A minibinder against a bacterial alpha-2-macroglobulin MG10 domain

A tyrosine on a beta strand, surrounded by other aromatic side chains, marked the centre of this site. It belonged to the target, an alpha-2-macroglobulin MG10 domain-containing protein from Prevotellaceae, and facing it was a helical minibinder of 63 residues. All structures and binding outcomes here came from computation, not measurement.

Target sequence: MRRVIVPAESQGRGKAQAKVGEKVKVTLIITADRDYDFVKIVDKRAACLEPVNQLSGYQWGMECYVSPKDNTTNFYFNRLSKGKHFVEMEYYVDRKGDYQSGSCTAECTYSPEFGGRTEAYKMTVNN

Starting binder: SMEKIREKIKEFKGPDSRLILLIVFALLQGESLDVVSHDTGISKDKLSERYDEIKELVKKELQ

The two are predicted to dock like this:
Amino acid sequence: MRRVIVPAESQGRGKAQAKVGEKVKVTLIITADRDYDFVKIVDKRAACLEPVNQLSGYQWGMECYVSPKDNTTNFYFNRLSKGKHFVEMEYYVDRKGDYQSGSCTAECTYSPEFGGRTEAYKMTVNN
Amino acid sequence: SMEKIREKIKEFKGPDSRLILLIVFALLQGESLDVVSHDTGISKDKLSERYDEIKELVKKELQ
């Protein structure tokens, strides 16, 4: 499992640098070795990232339910098929400073052998 | 097994049965019924009814 932050029009090569007000896209890359049912993904995002869409809801392109929270973004799947999956979320960068994220974790309660974790990323935000 | 859960969902009338299952899973994971109802536009009464109908089946079949 990997987590990649790519601003559409800004610089970025494994390091998250942004300006206040910029929109960034976080992509979660999950590789499943078989089909899994009822997968939960929790992304503990950097505190400077505010969800562009604050509402929970179904995301048709990803076939998941997305629940943005104060400090995390949660993703729920009825099924995650074997293969590589890209889960995307957009954020506004709302405060300058230096930030460190938590991990992003994937789990399946009913198939505990399934799991994944990313390392934290660092993000520097300038005016 | 997912077969029994999928058969139960076919009994739900409406085009959104897969969305309802996904929401029930989210509720089982601790999402707020009030927030889900507000954000999706589905009434709390309908969500609670669907949750009650299938929560034990989901727990039983996926234990």
């Amino acid at each position: 499992m990997r987590r990649v932050i790519v601003p559409a029009e800004s610089q970025g090569r494994g390091k998250a640098q942004a300006k206040v007000g910029e929109k960034v896209k976080v992509t979660l890359i999950i590789t499943a070795d078989r089909d899994y049912d009822f997968v939960k993904i929790v992304d503990k995002r950097a505190a400077c990232l505010e969800p562009v869409n604050q509402l929970s809801g179904y995301q048709w392109g990803m076939e998941c339910y997305v629940s943005p929270k104060d400090n995390t973004t949660n993703f729920y799947f009825n099924r995650l098929s074997k293969g590589k999956h890209f889960v995307e979320m957009e954020y506004y960068v709302d405060r300058k400073g230096d930030y460190q994220s938590g991990s992003c974790t994937a789990e399946c309660t009913y198939s505990p052998e399934f799991g994944g974790r990313t390392e934290a990323y660092k993000m520097t935000v300038n005016n | 097994s997912m077969e029994k859960i999928r058969e139960k969902i076919k009994e739900f009338k409406g085009p959104d049965s897969r969305l309802i299952l996904l929401i029930v899973f989210a509720l089982l994971q601790g999402e707020s019924l009030d927030v889900v109802s507000h954000d999706t536009g589905i009434s709390k009464d309908k969500l609670s009814e669907r949750y009650d109908e299938i929560k034990e089946l989901v727990k039983k079949e996926l234990q």

That tyrosine, the target's Tyr76, lay under the binder's second helix, along with Phe38, Tyr58, Tyr65 and Phe77. A script chose the binder mutations, and each mutant was compared with the parent sequence, meaning the best design up to that point.

Following leucine 22 to arginine and threonine 40 to asparagine, the complex showed severely impaired predicted binding. The binder's Leu22, in helix 2, had nestled among the target's Tyr58, Cys64, Tyr65, Tyr76, Phe77 and Asn78, while its Thr40, in helix 3, had rested on Tyr65. No reliable pose emerged, but a long, charged side chain probably fitted poorly among those rings.

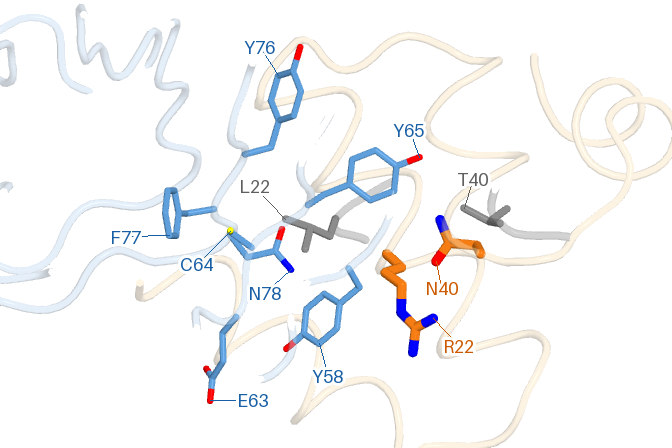
Leucine 22 to arginine and threonine 40 to asparagine, laid onto the parent pose near target Tyr58, Tyr65 and Tyr76, with old side chains gray, new ones orange and target residues blue. Each close-up shows one of several predicted models, with close polar atoms joined by dashes; some don't hold up in repeat predictions, and the text doesn't count them.

The mutant with isoleucine 5 to glutamine, glutamine 29 to arginine and leucine 62 to glycine was predicted to be a much weaker binder. Its placement was uncertain. The binder's Ile5 had grazed the target's Phe38, Gln29 had lain against Lys40 and Tyr76, and Leu62 had covered Phe38 and Tyr110. Arginine may have been repelled by Lys40, and glycine both removed a hydrophobic side chain and risked loosening helix 4.

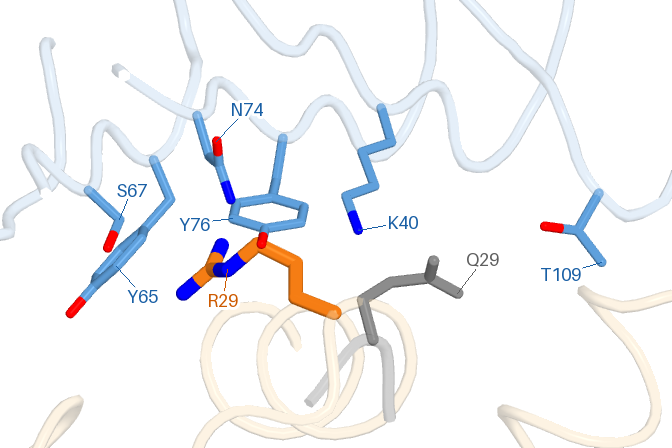
Glutamine 29 to arginine, overlaid on the parent pose beside target Lys40 and Tyr76.

For glutamine 29 to methionine with lysine 55 to valine, the model expected binding to fall. Methionine gave up the amide beside the target's Lys40 and Tyr76, whereas the binder's Lys55, in helix 4, had made no lasting target contact. Without a dependable pose, contacts could not explain the loss.

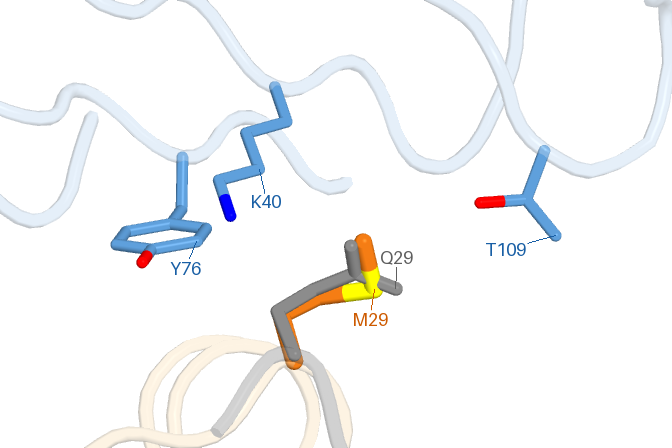
Glutamine 29 to methionine near target Lys40, Tyr76 and Thr109.

With leucine 22 to phenylalanine, glutamate 31 to aspartate and aspartate 39 to valine, the mutant bound less strongly than the parent sequence in the prediction. It could not be placed with confidence. The binder's Glu31, in a loop, had formed a salt bridge with the target's Lys69 and hydrogen bonds to Ser67, Asn74 and Tyr76, which a shorter acid might not reach. Valine could not reproduce the hydrogen bonds from Asp39 to the target's Ser56, and phenylalanine may have crowded position 22.

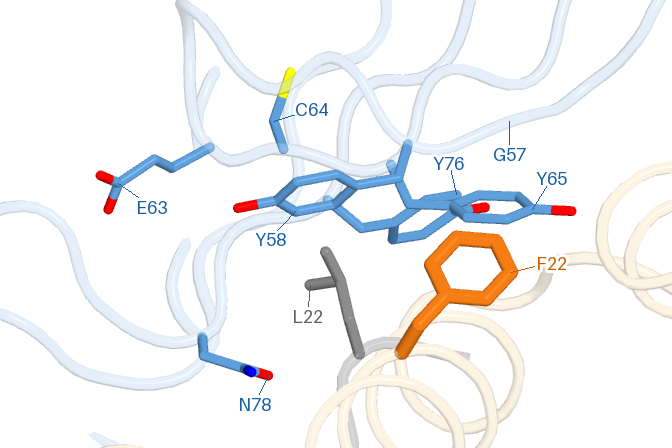
Leucine 22 to phenylalanine, superposed on the parent pose among target Tyr58, Tyr65 and Tyr76.

After arginine 6 to lysine and aspartate 39 to asparagine, modelled binding was impaired. Lys6, in the binder's first helix, kept the salt bridge to the target's Asp37 and remained near the like-charged Arg79. Asn39 still touched the target's Leu55 but lost the hydrogen bonds to Ser56, and the binder's Leu19 and Leu22 slipped off Tyr58. These losses presumably outweighed a new salt bridge from the binder's Arg18 to Glu63.

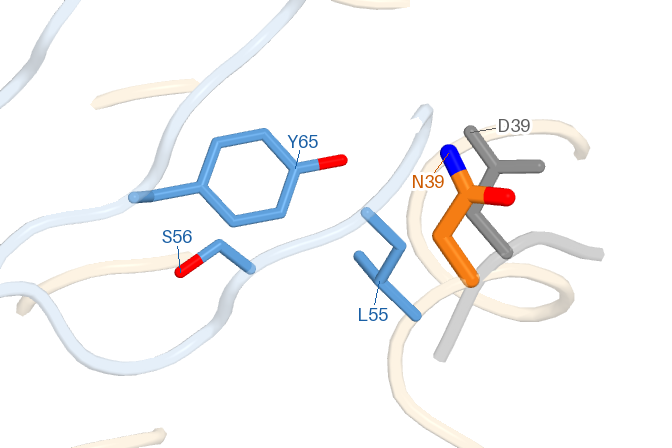
Aspartate 39 to asparagine beside target Leu55, Ser56 and Tyr65.

Phenylalanine 25 to methionine, alanine 26 to asparagine and glutamate 31 to aspartate together gave a far weaker predicted binder. No convincing pose was found. In helix 2, Phe25 had packed against the target's Phe38, Val39, Tyr76 and Phe77, and Ala26 against Tyr76. Losing the ring, putting an amide on a close-packed face and shortening the acid could each have contributed.

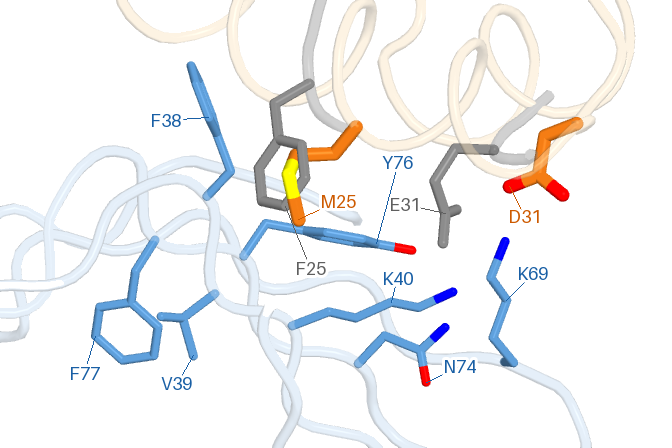
Phenylalanine 25 to methionine and glutamate 31 to aspartate, with target Phe38, Lys69, Tyr76 and Phe77.

For leucine 19 to lysine with glutamine 29 to methionine, binding was expected to drop. Lys19, in helix 2, lay on the target's Tyr58 as leucine had, and the binder's Arg18 gained the salt bridge to Glu63. Met29 kept the target's Tyr76 but let go of Lys40, a modest change that did not clearly account for the result.

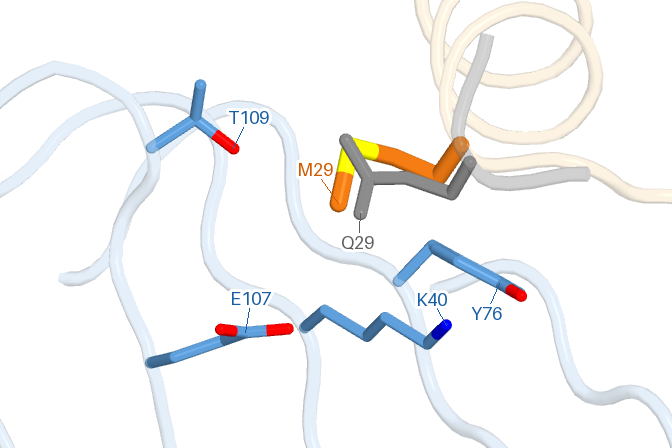
Glutamine 29 to methionine near target Lys40, Tyr76 and Glu107.

The mutant carrying glutamine 29 to leucine and aspartate 39 to phenylalanine was computed to bind far less strongly than the parent sequence. Its pose was unresolved. Leucine put a branched side chain beside the target's Lys40 and Tyr76, and phenylalanine put a bulky ring where a carboxylate had bonded to Ser56, probably a poor exchange at a polar contact.

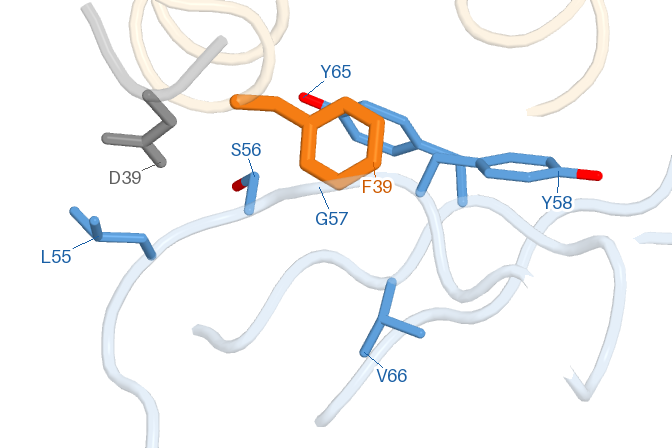
Aspartate 39 to phenylalanine, laid onto the parent pose by target Leu55, Ser56 and Tyr65.

Following isoleucine 5 to asparagine and phenylalanine 25 to methionine, predicted binding was greatly impaired. Again no trustworthy pose emerged. Flexible methionine may have been a poor substitute for a flat ring against the target's Phe38 and Tyr76. Ile5 had only brushed Phe38, although asparagine there could also have unsettled the binder's first helix.

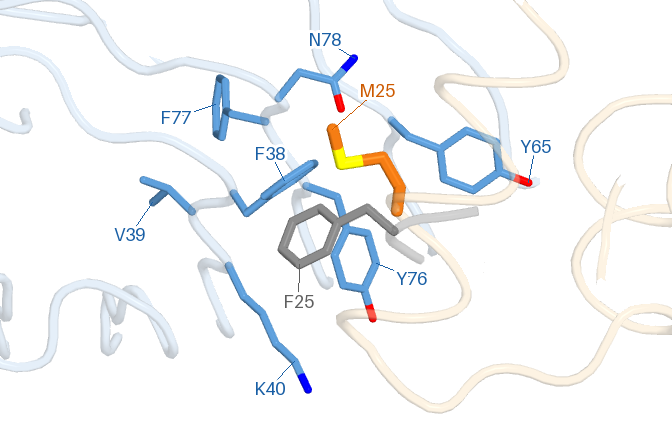
Phenylalanine 25 to methionine, overlaid on the parent pose among target Phe38, Val39, Tyr76 and Phe77.

Leucine 19 to lysine with leucine 22 to serine made a stronger predicted binder, which became the parent sequence. Lys19 now lay along both Tyr58 and Trp60 of the target, as lysine's long aliphatic stem allows. Ser22 surrendered most of leucine's packing but kept Tyr58 and hydrogen-bonded to the backbone of Asn78. Elsewhere, the binder's Phe25 reached Lys40 and Arg18 paired with Glu63, while Arg18 lost its backbone bond to Asn78 and Leu21 left Phe38. A small, polar side chain may have let the helix seat better, though neither mutation was tested alone.

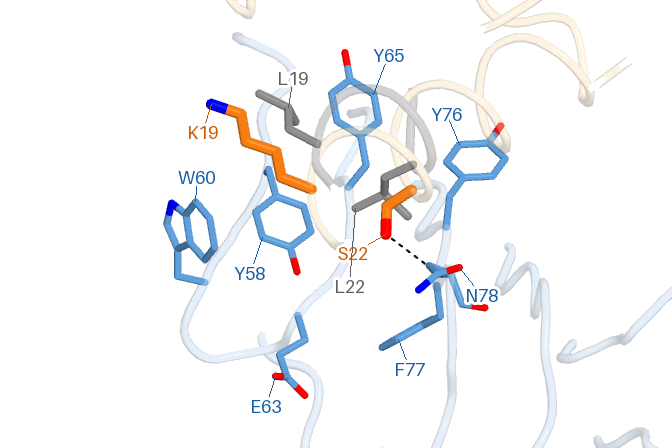
Leucine 22 to serine and leucine 19 to lysine, with target Tyr58, Trp60 and Asn78.

For isoleucine 9 to valine, leucine 28 to glutamine and glutamine 29 to methionine, the model expected binding to rise, and all three were carried forward. Val9 withdrew from a marginal contact with the target's Phe38, Gln28 just reached Tyr110, and Met29 packed on both Lys40 and Tyr76. The binder's Glu3 gained a salt bridge to the target's Arg79, Arg6 packed against that same arginine, and Glu31 picked up a hydrogen bond to Asn74. Met29 had appeared in two weaker mutants, so its value probably depended on the surrounding sequence.

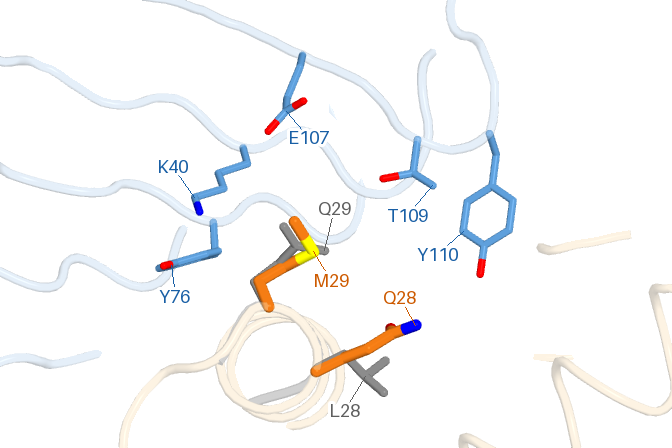
Glutamine 29 to methionine and leucine 28 to glutamine, near target Lys40, Tyr76 and Tyr110.

With isoleucine 5 to valine and valine 58 to isoleucine, the mutant was predicted to bind more strongly, and it replaced the parent sequence. Neither side chain at position 5 held a steady target contact. In helix 4, Val58 had only skimmed the target's Tyr110, whereas Ile58 packed on both Tyr110 and Phe38, so the extra carbon plausibly filled a gap. The binder's Met2 also gained a backbone hydrogen bond to the target's Asp37.

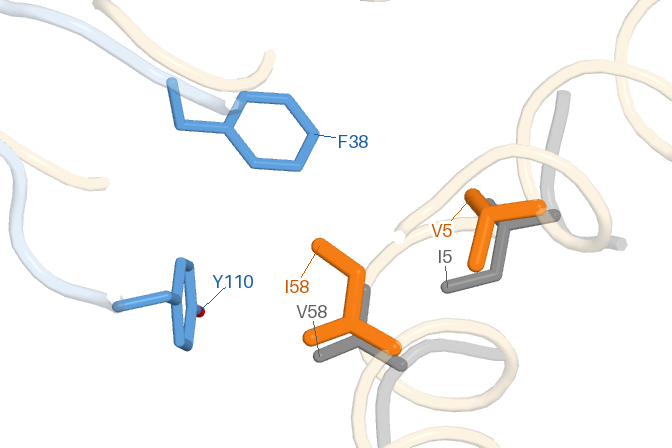
Valine 58 to isoleucine and isoleucine 5 to valine, with target Phe38 and Tyr110.

After phenylalanine 25 to glutamine, alanine 26 to glutamate and threonine 40 to aspartate, modelled binding was badly impaired. The mutant found no reliable placement. The binder's Phe25 had covered the target's Phe38, Val39, Lys40 and Tyr76, its Ala26 had touched Tyr65 and Tyr76, and its Thr40 had touched Tyr65. Burying an amide and two acids against this largely aromatic surface was probably costly.

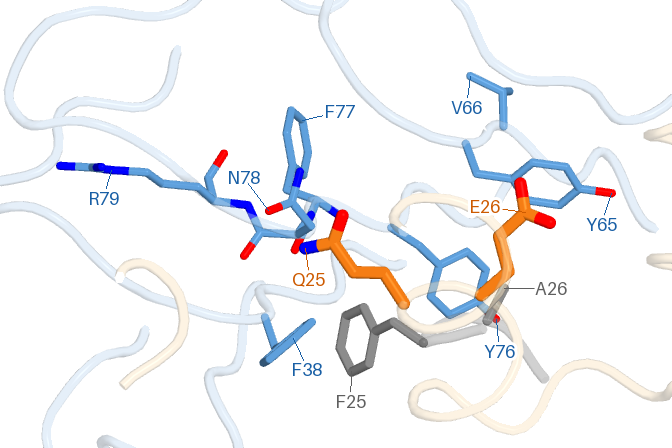
Phenylalanine 25 to glutamine and alanine 26 to glutamate, superposed on the parent pose by target Phe38, Tyr65 and Tyr76.

Aspartate 16 to tyrosine with serine 22 to threonine produced a much weaker predicted binder. The loop residue Asp16 had rested on the target's Trp60, but Tyr16 found no stable partner. Thr22 regained much of leucine's packing and hydrogen-bonded to the target's Asn78, though no longer to its backbone. The binder's Arg18 left Trp60, Phe25 traded Lys40 for Phe77, and Met2 lost its bond to Asp37. Extra packing at position 22 evidently did not make up for the losses.

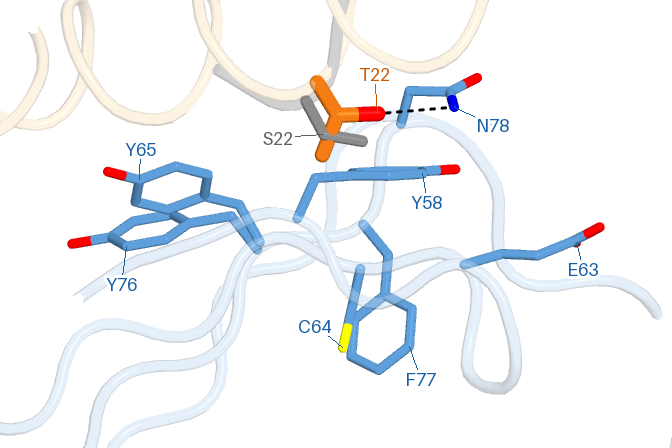
Serine 22 to threonine among target Tyr58, Tyr65, Tyr76 and Asn78.

For aspartate 16 to glutamate with aspartate 39 to asparagine, binding was expected to fall sharply. Glu16 made only glancing contact with the target's Trp60, and Asn39 kept the hydrogen bonds to Ser56 but lost Leu55. The binder's Arg18 came off Trp60, while Met2 and Glu31 lost their bonds to Asp37 and Asn74. Even these conservative changes seemed to disturb distant parts of the interface.

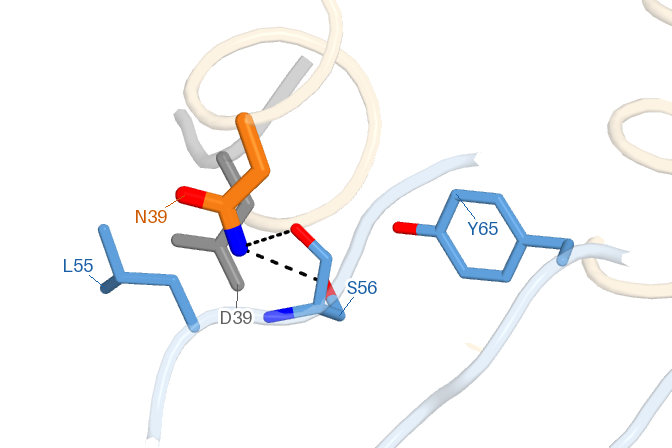
Aspartate 39 to asparagine next to target Leu55 and Ser56.

The mutant with valine 5 to isoleucine, lysine 13 to glycine and serine 22 to asparagine bound far less strongly than the parent sequence in the model. Positions 5 and 13 had no steady target contact before or after, and Asn22 preserved serine's contacts with the target's Tyr58 and Asn78 backbone. Yet the binder's Asp16 and Arg18 both left Trp60, and Met2 lost its bond to Asp37. Glycine may have loosened the loop, or the larger Asn22 may have shifted helix 2.

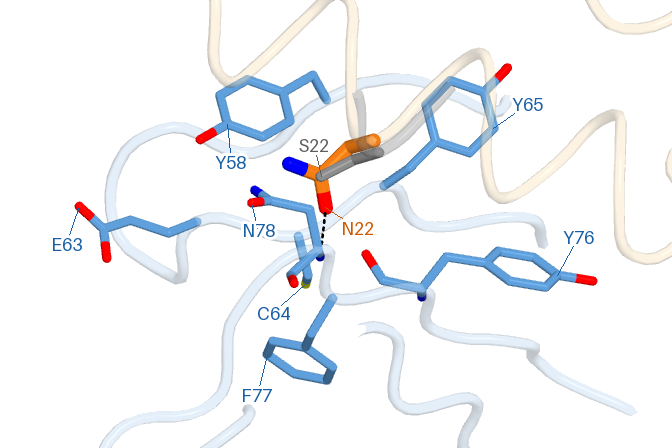
Serine 22 to asparagine near target Tyr58, Tyr65 and Asn78.

Following arginine 6 to tyrosine and glutamate 31 to glutamine, the complex showed greatly impaired predicted binding. No pose could be trusted. The binder's Arg6 had paired with the target's Asp37, hydrogen-bonded to Asn78 and packed on Arg79, while Glu31 had paired with Lys69. Both mutations removed a charge needed for a salt bridge, a likely reason for the loss.

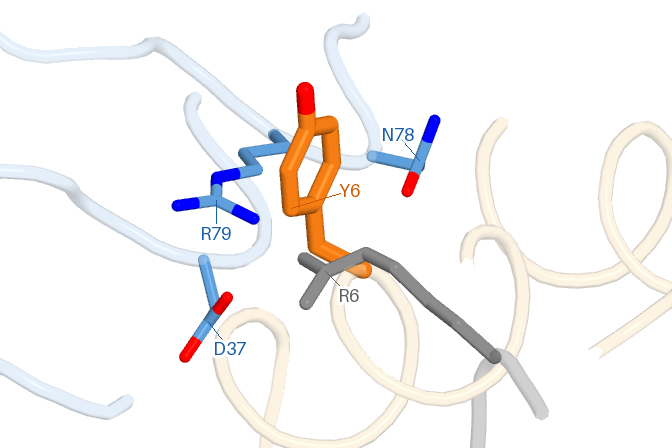
Arginine 6 to tyrosine, laid onto the parent pose by target Asp37, Asn78 and Arg79.

The best design overall carried Val5, Val9, Lys19, Ser22, Gln28, Met29 and Ile58. It was predicted to bind far better than the starting sequence, with a confidently modelled interface.

Best binder: SMEKVREKVKEFKGPDSRKILSIVFALQMGESLDVVSHDTGISKDKLSERYDEIKELIKKELQ

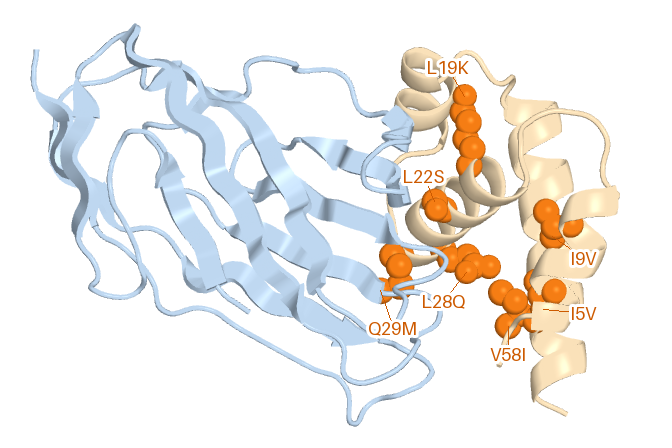
The final complex, with the target pale blue, the binder pale orange and side chains that differ from the start as orange spheres.

Since mutations always came in groups, the lessons for single positions remained inferences. The predictions favored a nonpolar core on the binder, with an aromatic ring at 25 against the target's Phe38 and Tyr76, a small alanine at 26 against Tyr65 and Tyr76, and aliphatic side chains at 58 and 62 on the Phe38 and Tyr110 patch. At 22 they favored a small serine bonding to the backbone of the target's Asn78, together with lysine at 19 along Tyr58 and Trp60. Methionine served at 29, but only in some combinations.

Around that core, the predictions favored precisely sized charged residues on the binder: Arg6 for the target's Asp37, Glu3 for Arg79, Glu31 for Lys69 and its polar neighbours, Asp39 for Ser56, and Asp16 beside Trp60. They argued against enlarging position 22, putting polar or charged groups at 25 and 26, and shortening, lengthening or neutralizing the acids at 16, 31 and 39.